User: The target is an M23 family metallopeptidase from an unclassified Oscillospiraceae bacterium, possibly just one domain of it. The binder is a 65-residue minibinder.

Target sequence: MADAAGQDGGENLAEQVQETSGSVSQTVPAAETFDFQAQDHLAWPISGNVVLDYSMDGTIYFPTLKQYRYNPAIVISGAVGTPVTAAADGKVTDVSVHAETGTTVTVDLGGGYTAIYGQLKEVPVKEGSVLSAGDLVGYVSEPTKYYSTEGSNLYFALQKDGAPTDPVEYLQ

Starting binder: SEEEERYYQLMREMKAIKDEYMDKVGEYLEENNPDGELSEEDEEELQRLFEEGERRMEEARRKYQ

Here is the predicted structure of the unmutated complex.
């Protein structure tokens, strides 16, 4: 079996990875287009219980804030340090810190879908990182003050064309 | 469909409203309660901010019905 090192070592240089071998041209995962579809599924990004349900058609009770609010996400219990893994293939479009969601990773899944992972620490990815389902996204952090009563958790949201969408409908 | 698109538009508007009032909650807590449990004064202020957000949410729902 040939080592790919050949002359074409520098792919970019030779982006002639050209269909070269004929049919193979598009197998590079890092360059793949992502195209999540309504019938596709998400893998659970951690093992745990949903402690706050998605609800945009009515409010639910948030114990820490002592208020009823709409919830554009689910909140899944998990011990601090629990690994969080990508629910689907995609490309990281943002890694930033927010007051409610802590360190937050936003991933474009294609097809108009976006996954958002919050309450993270030790995040090994950055804008531009390509993920496959199951890849490490980060670890559950201590919760922000918005979730102190709920405890350590993963904030997980799904959007379609910028609109919040219930991720449980896709999770397997 | 047109109805599906109106629904998505409503969801985006409601999320934008939620983000605005959560930003205000965050500003309040940073200034008034950086490390502690919510005081009674904190709870009252959060309730006021929430009530304004809920009013705006209800207005948005009516606009898209």
């Amino acid at each position: 079996m040939a080592d790919a090192a050949g002359q074409d070592g520098g792919e970019n240089l030779a982006e002639q990875v050209q269909e070269t071998s004929g049919s193979v041209s598009q197998t590079v995962p890092a360059a793949e287009t992502f195209d999540f579809q309504a019938q596709d599924h998400l893998a659970w990004p951690i093992s745990g219980n949903v402690v706050l349900d998605y609800s945009m058609d009515g409010t639910i009770y948030f114990p820490t804030l002592k208020q009823y609010r709409y919830n554009p996400a689910i909140v899944i219990s998990g011990a601090v340090g629990t690994p969080v893994t990508a629910a689907a293939d995609g490309k990281v479009t943002d890694v930033s810190v927010h007051a409610e969601t802590g360190t937050t990773v936003t991933v474009d899944l294609g097809g108009g879908y976006t996954a958002i992972y919050g309450q993270l620490k030790e995040v090994p990815v950055k804008e531009g990182s390509v993920l496959s389902a199951g890849d490490l996204v980060g670890y559950v952090s201590e919760p922000t003050k918005y979730y102190s009563t709920e405890g350590s958790n993963l904030y997980f949201a799904l959007q379609k064309d910028g609109a919040p969408t219930d991720p449980v409908e896709y999770l397997q | 469909s047109e109805e599906e698109e109106r629904y998505y538009q409503l969801m985006r508007e409601m999320k934008a409203i939620k983000d605005e009032y959560m930003d205000k909650v965050g500003e309040y807590l940073e200034e008034n309660n950086p490390d502690g449990e919510l005081s009674e004064e904190d709870e009252e202020e959060l309730q006021r901010l929430f009530e304004e957000g809920e009013r705006r949410m209800e207005e948005a729902r009516r606009k898209y019905q």

Where does it sit?

Reply: The site includes the target's strand residues K66 to R69 and loops carrying M56, D57, L65, Y70, P72, E100, K145, Y146 and D161 to P164. The binder lies across it with two helices and a connecting loop. All structures and outcomes here are computed, and none is measured. Each variant is built on the running best and compared with it.

User: In the binder's loop, L38 rests against target L65. What does L38Q do?

Reply: It comes out behind in the prediction, and the binder has no reliable pose. A polar amide is probably a poor partner for the target's leucine.

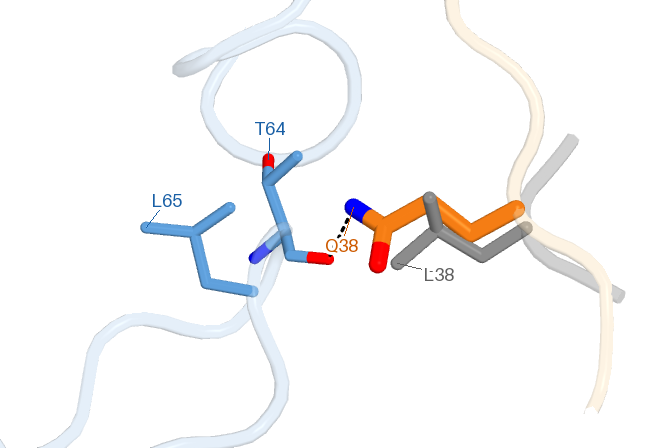
L38Q near target T64 and L65, with the old side chain in gray, the new one in orange and target residues in blue. Dashes in these pictures mark polar contacts in a single prediction; the text counts only contacts that most of the models share.

User: R12, in the first helix, hydrogen-bonds to the backbone of target D161 and lies against G162 and A163. What about R12D?

Reply: This edit is predicted to be harmful, leaving the binder's placement uncertain. Aspartate is short, cannot donate that hydrogen bond, and may be repelled by target D161.

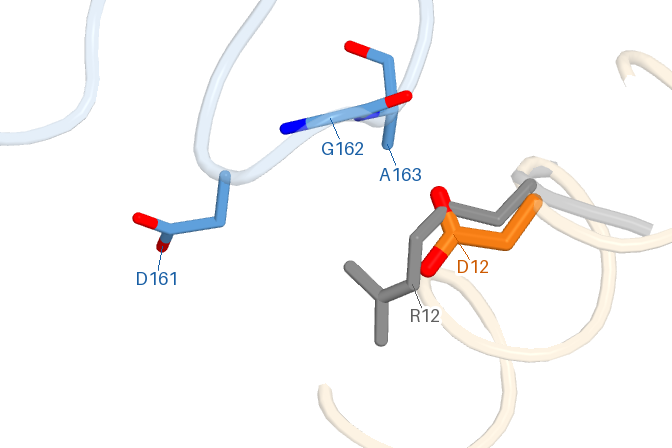
R12D, laid onto the earlier design's pose, with target D161, G162 and A163.

User: Nearby, M11 touches target M56 and A163. How does M11F fare?

Reply: The variant comes out behind in the prediction, with no dependable pose. A rigid ring may not fit where flexible methionine does.

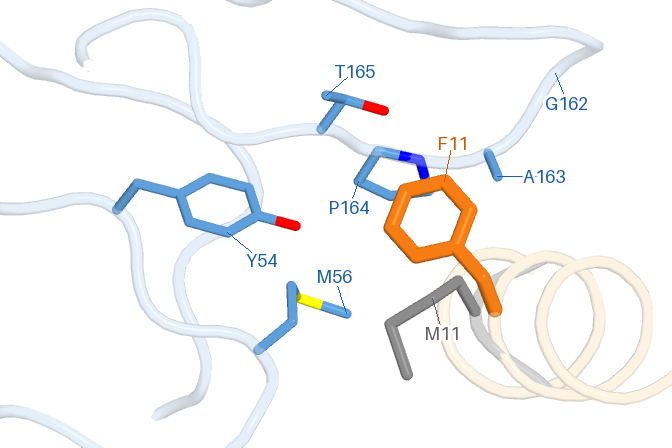
M11F, laid onto the earlier design's pose, with target residues including M56, A163 and P164.

User: Loop residue N33 has a backbone hydrogen bond with target K145. And N33H?

Reply: It is predicted to be harmless, though no gain, so N33 stays. Histidine makes no lasting contact with the target, suggesting that this bond matters little.

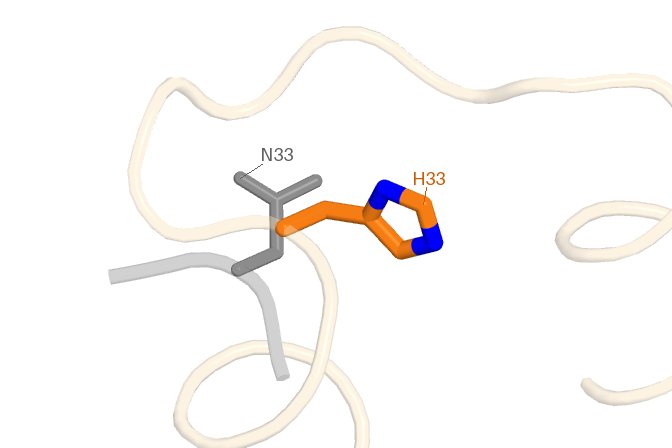
N33H, with no target residue close enough to be drawn.

User: M11N+F50Y changes the methionine against target M56 and A163, plus a second-helix ring lying along target Q67, Y68 and R69. What happens?

Reply: Together they are predicted to be harmful, and no trustworthy pose emerges. Losing nonpolar packing at binder position 11 is a plausible cause, but this variant cannot separate the edits.

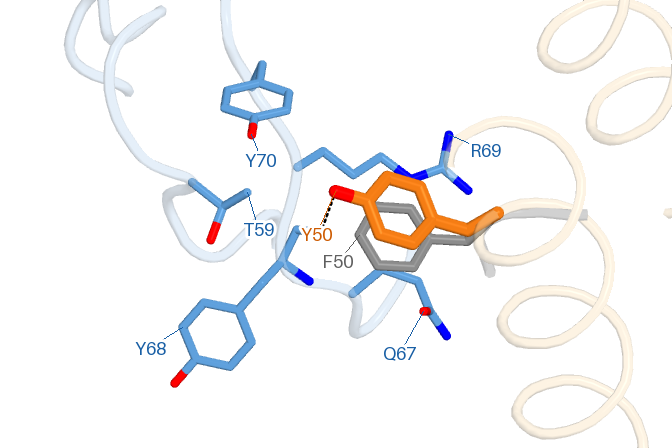
The F50Y edit of M11N+F50Y, with target T59 and Q67 to Y70.

User: K15, in the first helix, leans on target P164. What comes of K15I?

Reply: It comes out ahead in the prediction and becomes the running best. Isoleucine touches both P72 and P164 of the target, and binder M11 now reaches P164 too. Proline rings offer nonpolar surface, which probably suits a branched hydrocarbon better than a charged lysine.

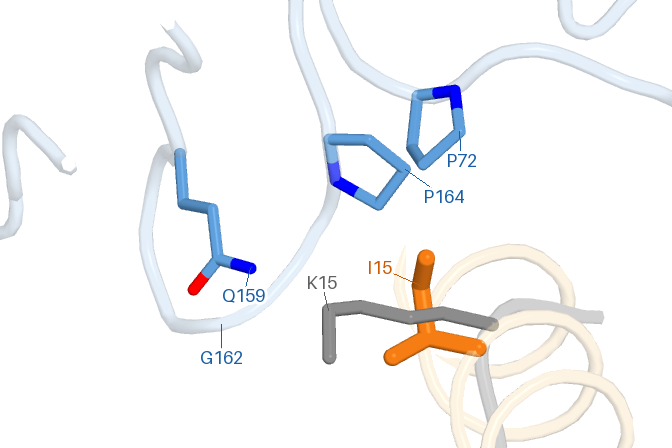
K15I with target P72, Q159, G162 and P164.

User: R12 still holds the backbone of target D161 and touches G162 and A163. How about R12K?

Reply: The prediction puts it behind. Lysine keeps only the contact with target G162, and binder Y8 loses touch with target K160. Positive charge alone seems insufficient, perhaps because arginine's reach and broad hydrogen-bonding tip matter.

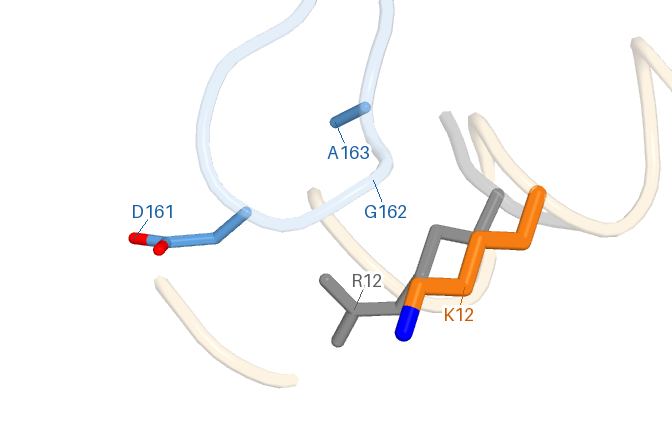
R12K with target D161, G162 and A163.

User: K18, in the first helix, touches target P72 and forms a salt bridge with E100, while sitting near the like charge of R69. What does K18P do?

Reply: Proline is predicted to be harmful here. It only grazes target R69, and the other contacts disappear. Lacking a backbone NH, it probably disturbs the helix.

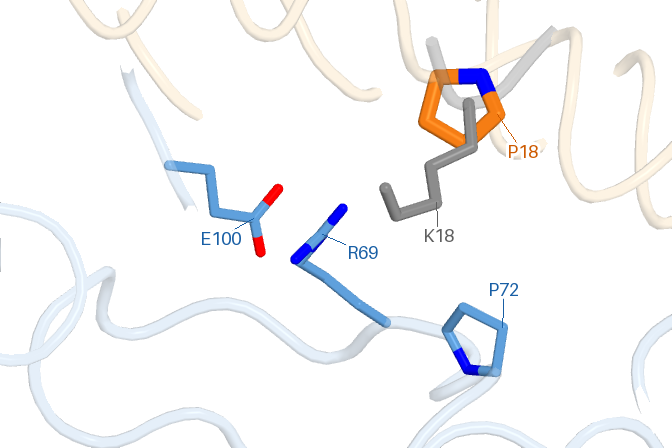
K18P with target R69, P72 and E100.

User: What about F50Y alone, on the ring beside target Q67, Y68 and R69?

Reply: It is predicted to be harmless, ending about level, and is not kept. Tyrosine preserves the packing and hydrogen-bonds to the backbone of target Y68, perhaps just repaying the cost of taking its hydroxyl out of water. This points to M11N as the trouble in the earlier pair, although the background now includes K15I.

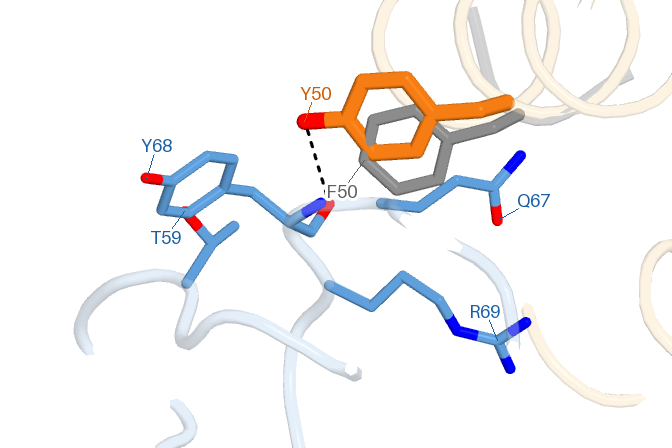
F50Y with target T59, Q67, Y68 and R69.

User: Back to K18, touching target P72 between E100 and R69. How does K18N fare?

Reply: It comes out far ahead in the prediction, joining K15I in the running best. Asparagine gives up the salt bridge and proline contact but hydrogen-bonds to target R69. Replacing charge repulsion with a neutral partner, while keeping a normal backbone, likely outweighs those losses. Binder R61 also trades a hydrogen bond to target M56's backbone for one to Y70.

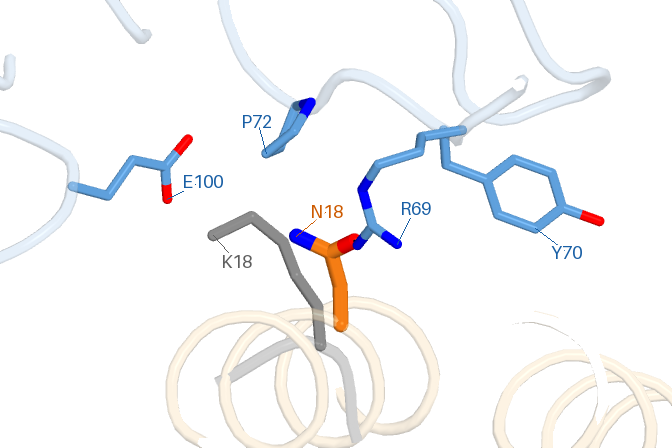
K18N with target R69, Y70, P72 and E100.

User: M11 now lies against target M56 and P164. And M11V?

Reply: That one is predicted to be very harmful. Valine touches target A163 and P164 but no longer M56. Given the phenylalanine and asparagine results, the position appears to need a long, flexible, nonpolar side chain.

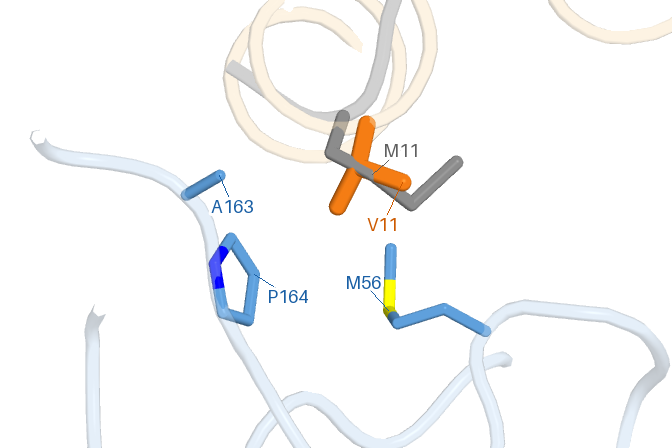
M11V with target M56, A163 and P164.

User: M22, in the first helix, contacts target L65, R69, E100 and Y146, with a backbone hydrogen bond to Y146. What about M22F?

Reply: It comes out behind in the prediction. The ring keeps target R69 and E100 but loses L65 and Y146. Methionine can presumably bend to meet surfaces that a flat ring cannot reach together.

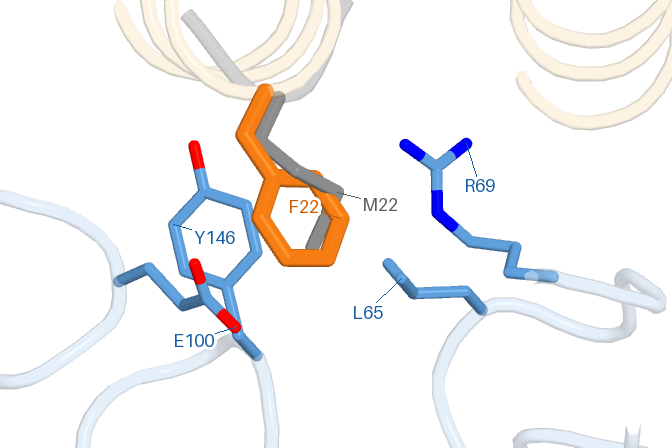
M22F with target L65, R69, E100 and Y146.

User: R12Y+M14F replaces the arginine at target D161 to A163 and a first-helix methionine against target M56 and Y70. What is the result?

Reply: The pair falls far behind in the prediction. Y12 retains the bond to target D161's backbone and touches G162, but loses A163. F14 keeps target M56 but loses Y70, and binder I15 slips off target P72. The rings may shift the helix, though neither can be blamed individually.

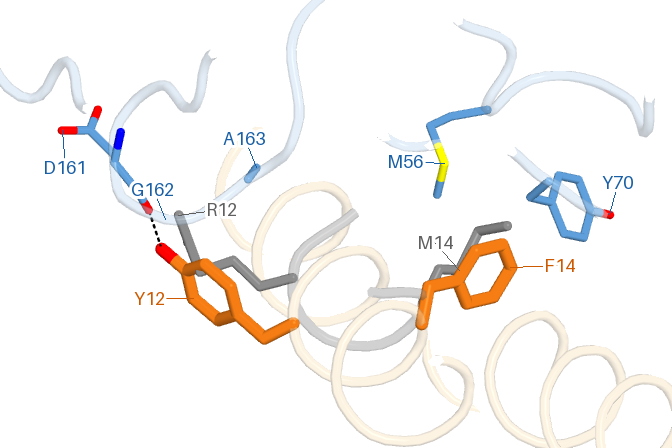
R12Y+M14F with target M56, Y70 and D161 to A163.

User: And R12F alone, at that same contact with target D161, G162 and A163?

Reply: It is predicted to be harmful. Phenylalanine lies against target G162 and A163 but cannot hydrogen-bond to D161 through its side chain. Arginine seems to supply packing and bonding together, which no replacement tried fully reproduces.

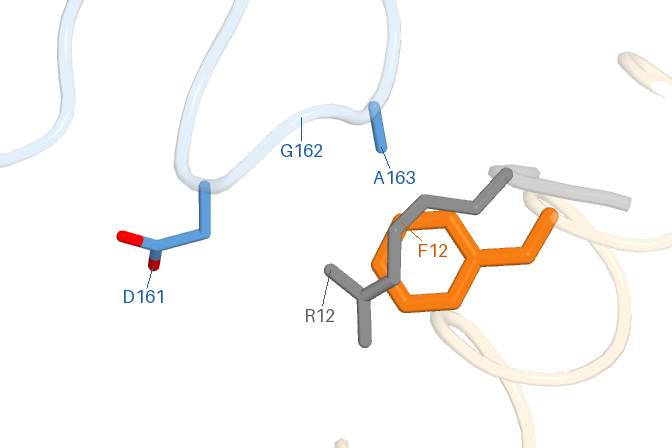
R12F with target D161, G162 and A163.

User: In the second helix, E43 lies against target K66 and forms a salt bridge with it. What does E43K do?

Reply: The charge reversal comes out behind in the prediction. K43 has no stable target contact, probably because an attraction to K66 has become a repulsion.

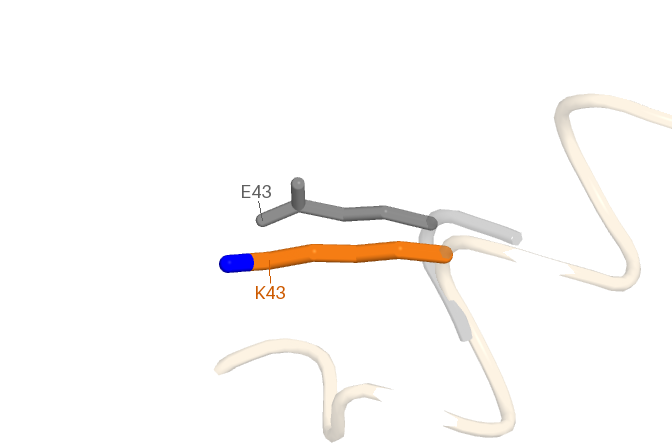
E43K, with the old binder laid onto the new pose and no target residue close enough to be drawn.

User: How about L38F, at the loop leucine touching target L65?

Reply: The prediction finds it harmless but no better, so leucine stays. The ring touches target T64 and K145 as well as L65. Set beside L38Q, this suggests that nonpolar character matters more here than extra contact.

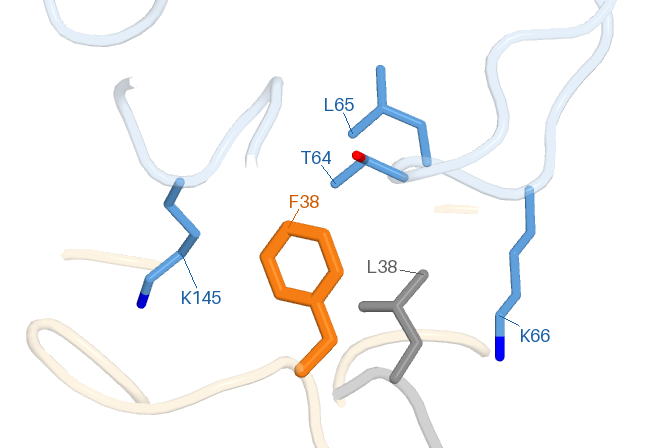
L38F with target T64, L65, K66 and K145.

User: Q47E+E54N alters the second helix, where Q47 now only brushes target Q67, and binder E54 hardly meets target T59 and Y70. What happens?

Reply: The pair is predicted to be very helpful, and both edits enter the running best. E47 still only skims target Q67, while N54 hydrogen-bonds to the backbone of target Y68. Binder F50 gains target L65, and binder R61 exchanges its hydrogen bond to target Y70 for contact with D57. A short amide meeting exposed backbone is an appealing explanation, but neither edit is tested alone.

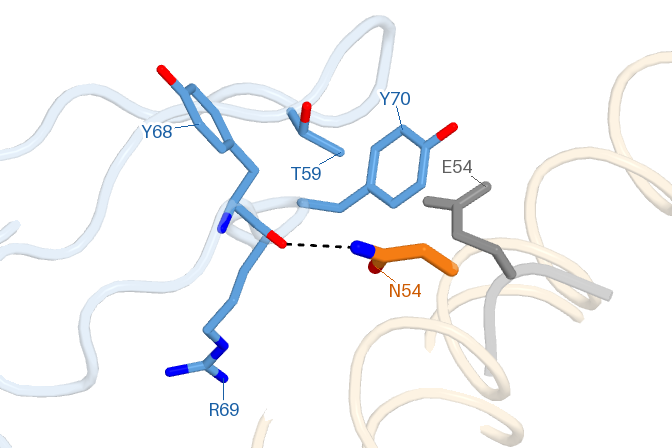
The E54N edit of Q47E+E54N, with target T59, Y68, R69 and Y70.

User: L46, in the same helix, makes only glancing contact with target L65 and Q67. And L46I?

Reply: It comes out behind in the prediction. Isoleucine has no persistent target contact, although binder E47 settles against target Q67. Such small contact changes do not explain the result well; branching near the backbone may suit the helix less.

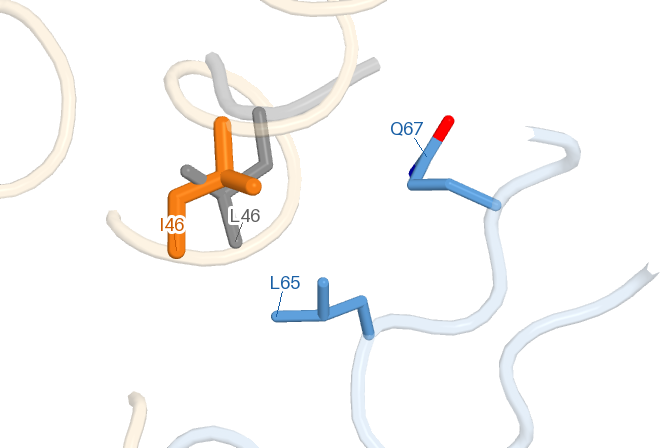
L46I with target L65 and Q67.

User: R61, near the second helix's end, touches target D57 and Y70, with a salt bridge to D57 and a hydrogen bond to its backbone. What about R61P?

Reply: Proline is predicted to be harmful. It holds no regular contact with the target, and binder M11 loses target M56. The likely costs are the missing charge pair and a distorted helix end.

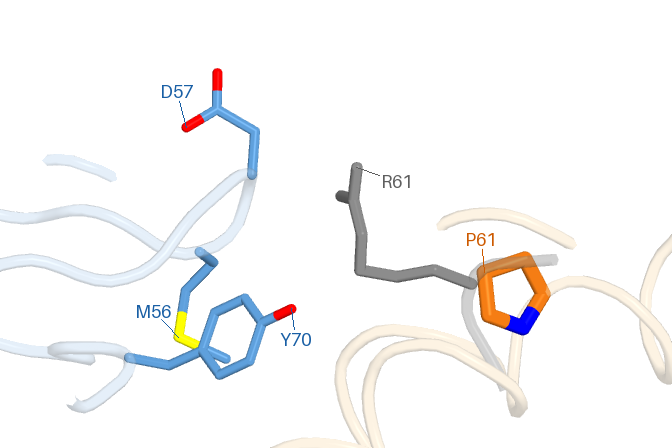
R61P with target M56, D57 and Y70.

User: Which design is best overall?

Reply: The one carrying K15I+K18N+Q47E+E54N. It comes out far ahead of the start in the prediction, with a confidently modelled interface.

Final binder: SEEEERYYQLMREMIAINDEYMDKVGEYLEENNPDGELSEEDEEELERLFEEGNRRMEEARRKYQ

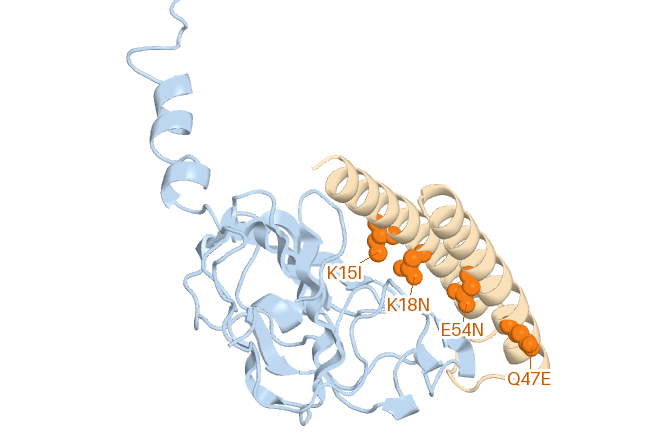
The whole final complex, with the target in pale blue, the binder in pale orange and side chains that differ from the start as orange spheres.

User: So what does this target want from a binder?

Reply: The predictions favor nonpolar packing along the first helix: flexible M11 against target M56, A163 and P164, I15 against target P72 and P164, and M22 against target R69, E100 and Y146. Binder M14 covers target M56 and Y70, though it is never changed alone. Leucine or phenylalanine suits binder position 38, and phenylalanine or tyrosine suits position 50, along the target's strand.

Around that packing, they favor specific polar partners: R12 for the backbone of target D161, E43 for target K66, and R61 for target D57. Neutral asparagine is preferred at binder position 18. Its bond to target R69 is absent from the final model, so relief of repulsion may be the greater benefit. N54 meets the backbone of target Y68, but its predicted gain cannot be separated from that of E47.

The predictions argue against positive charge facing target K66 or R69, proline at binder positions 18 and 61, rings in place of M11 or M22, a short side chain at 11, glutamine at 38, isoleucine at 46, and every replacement tried for R12.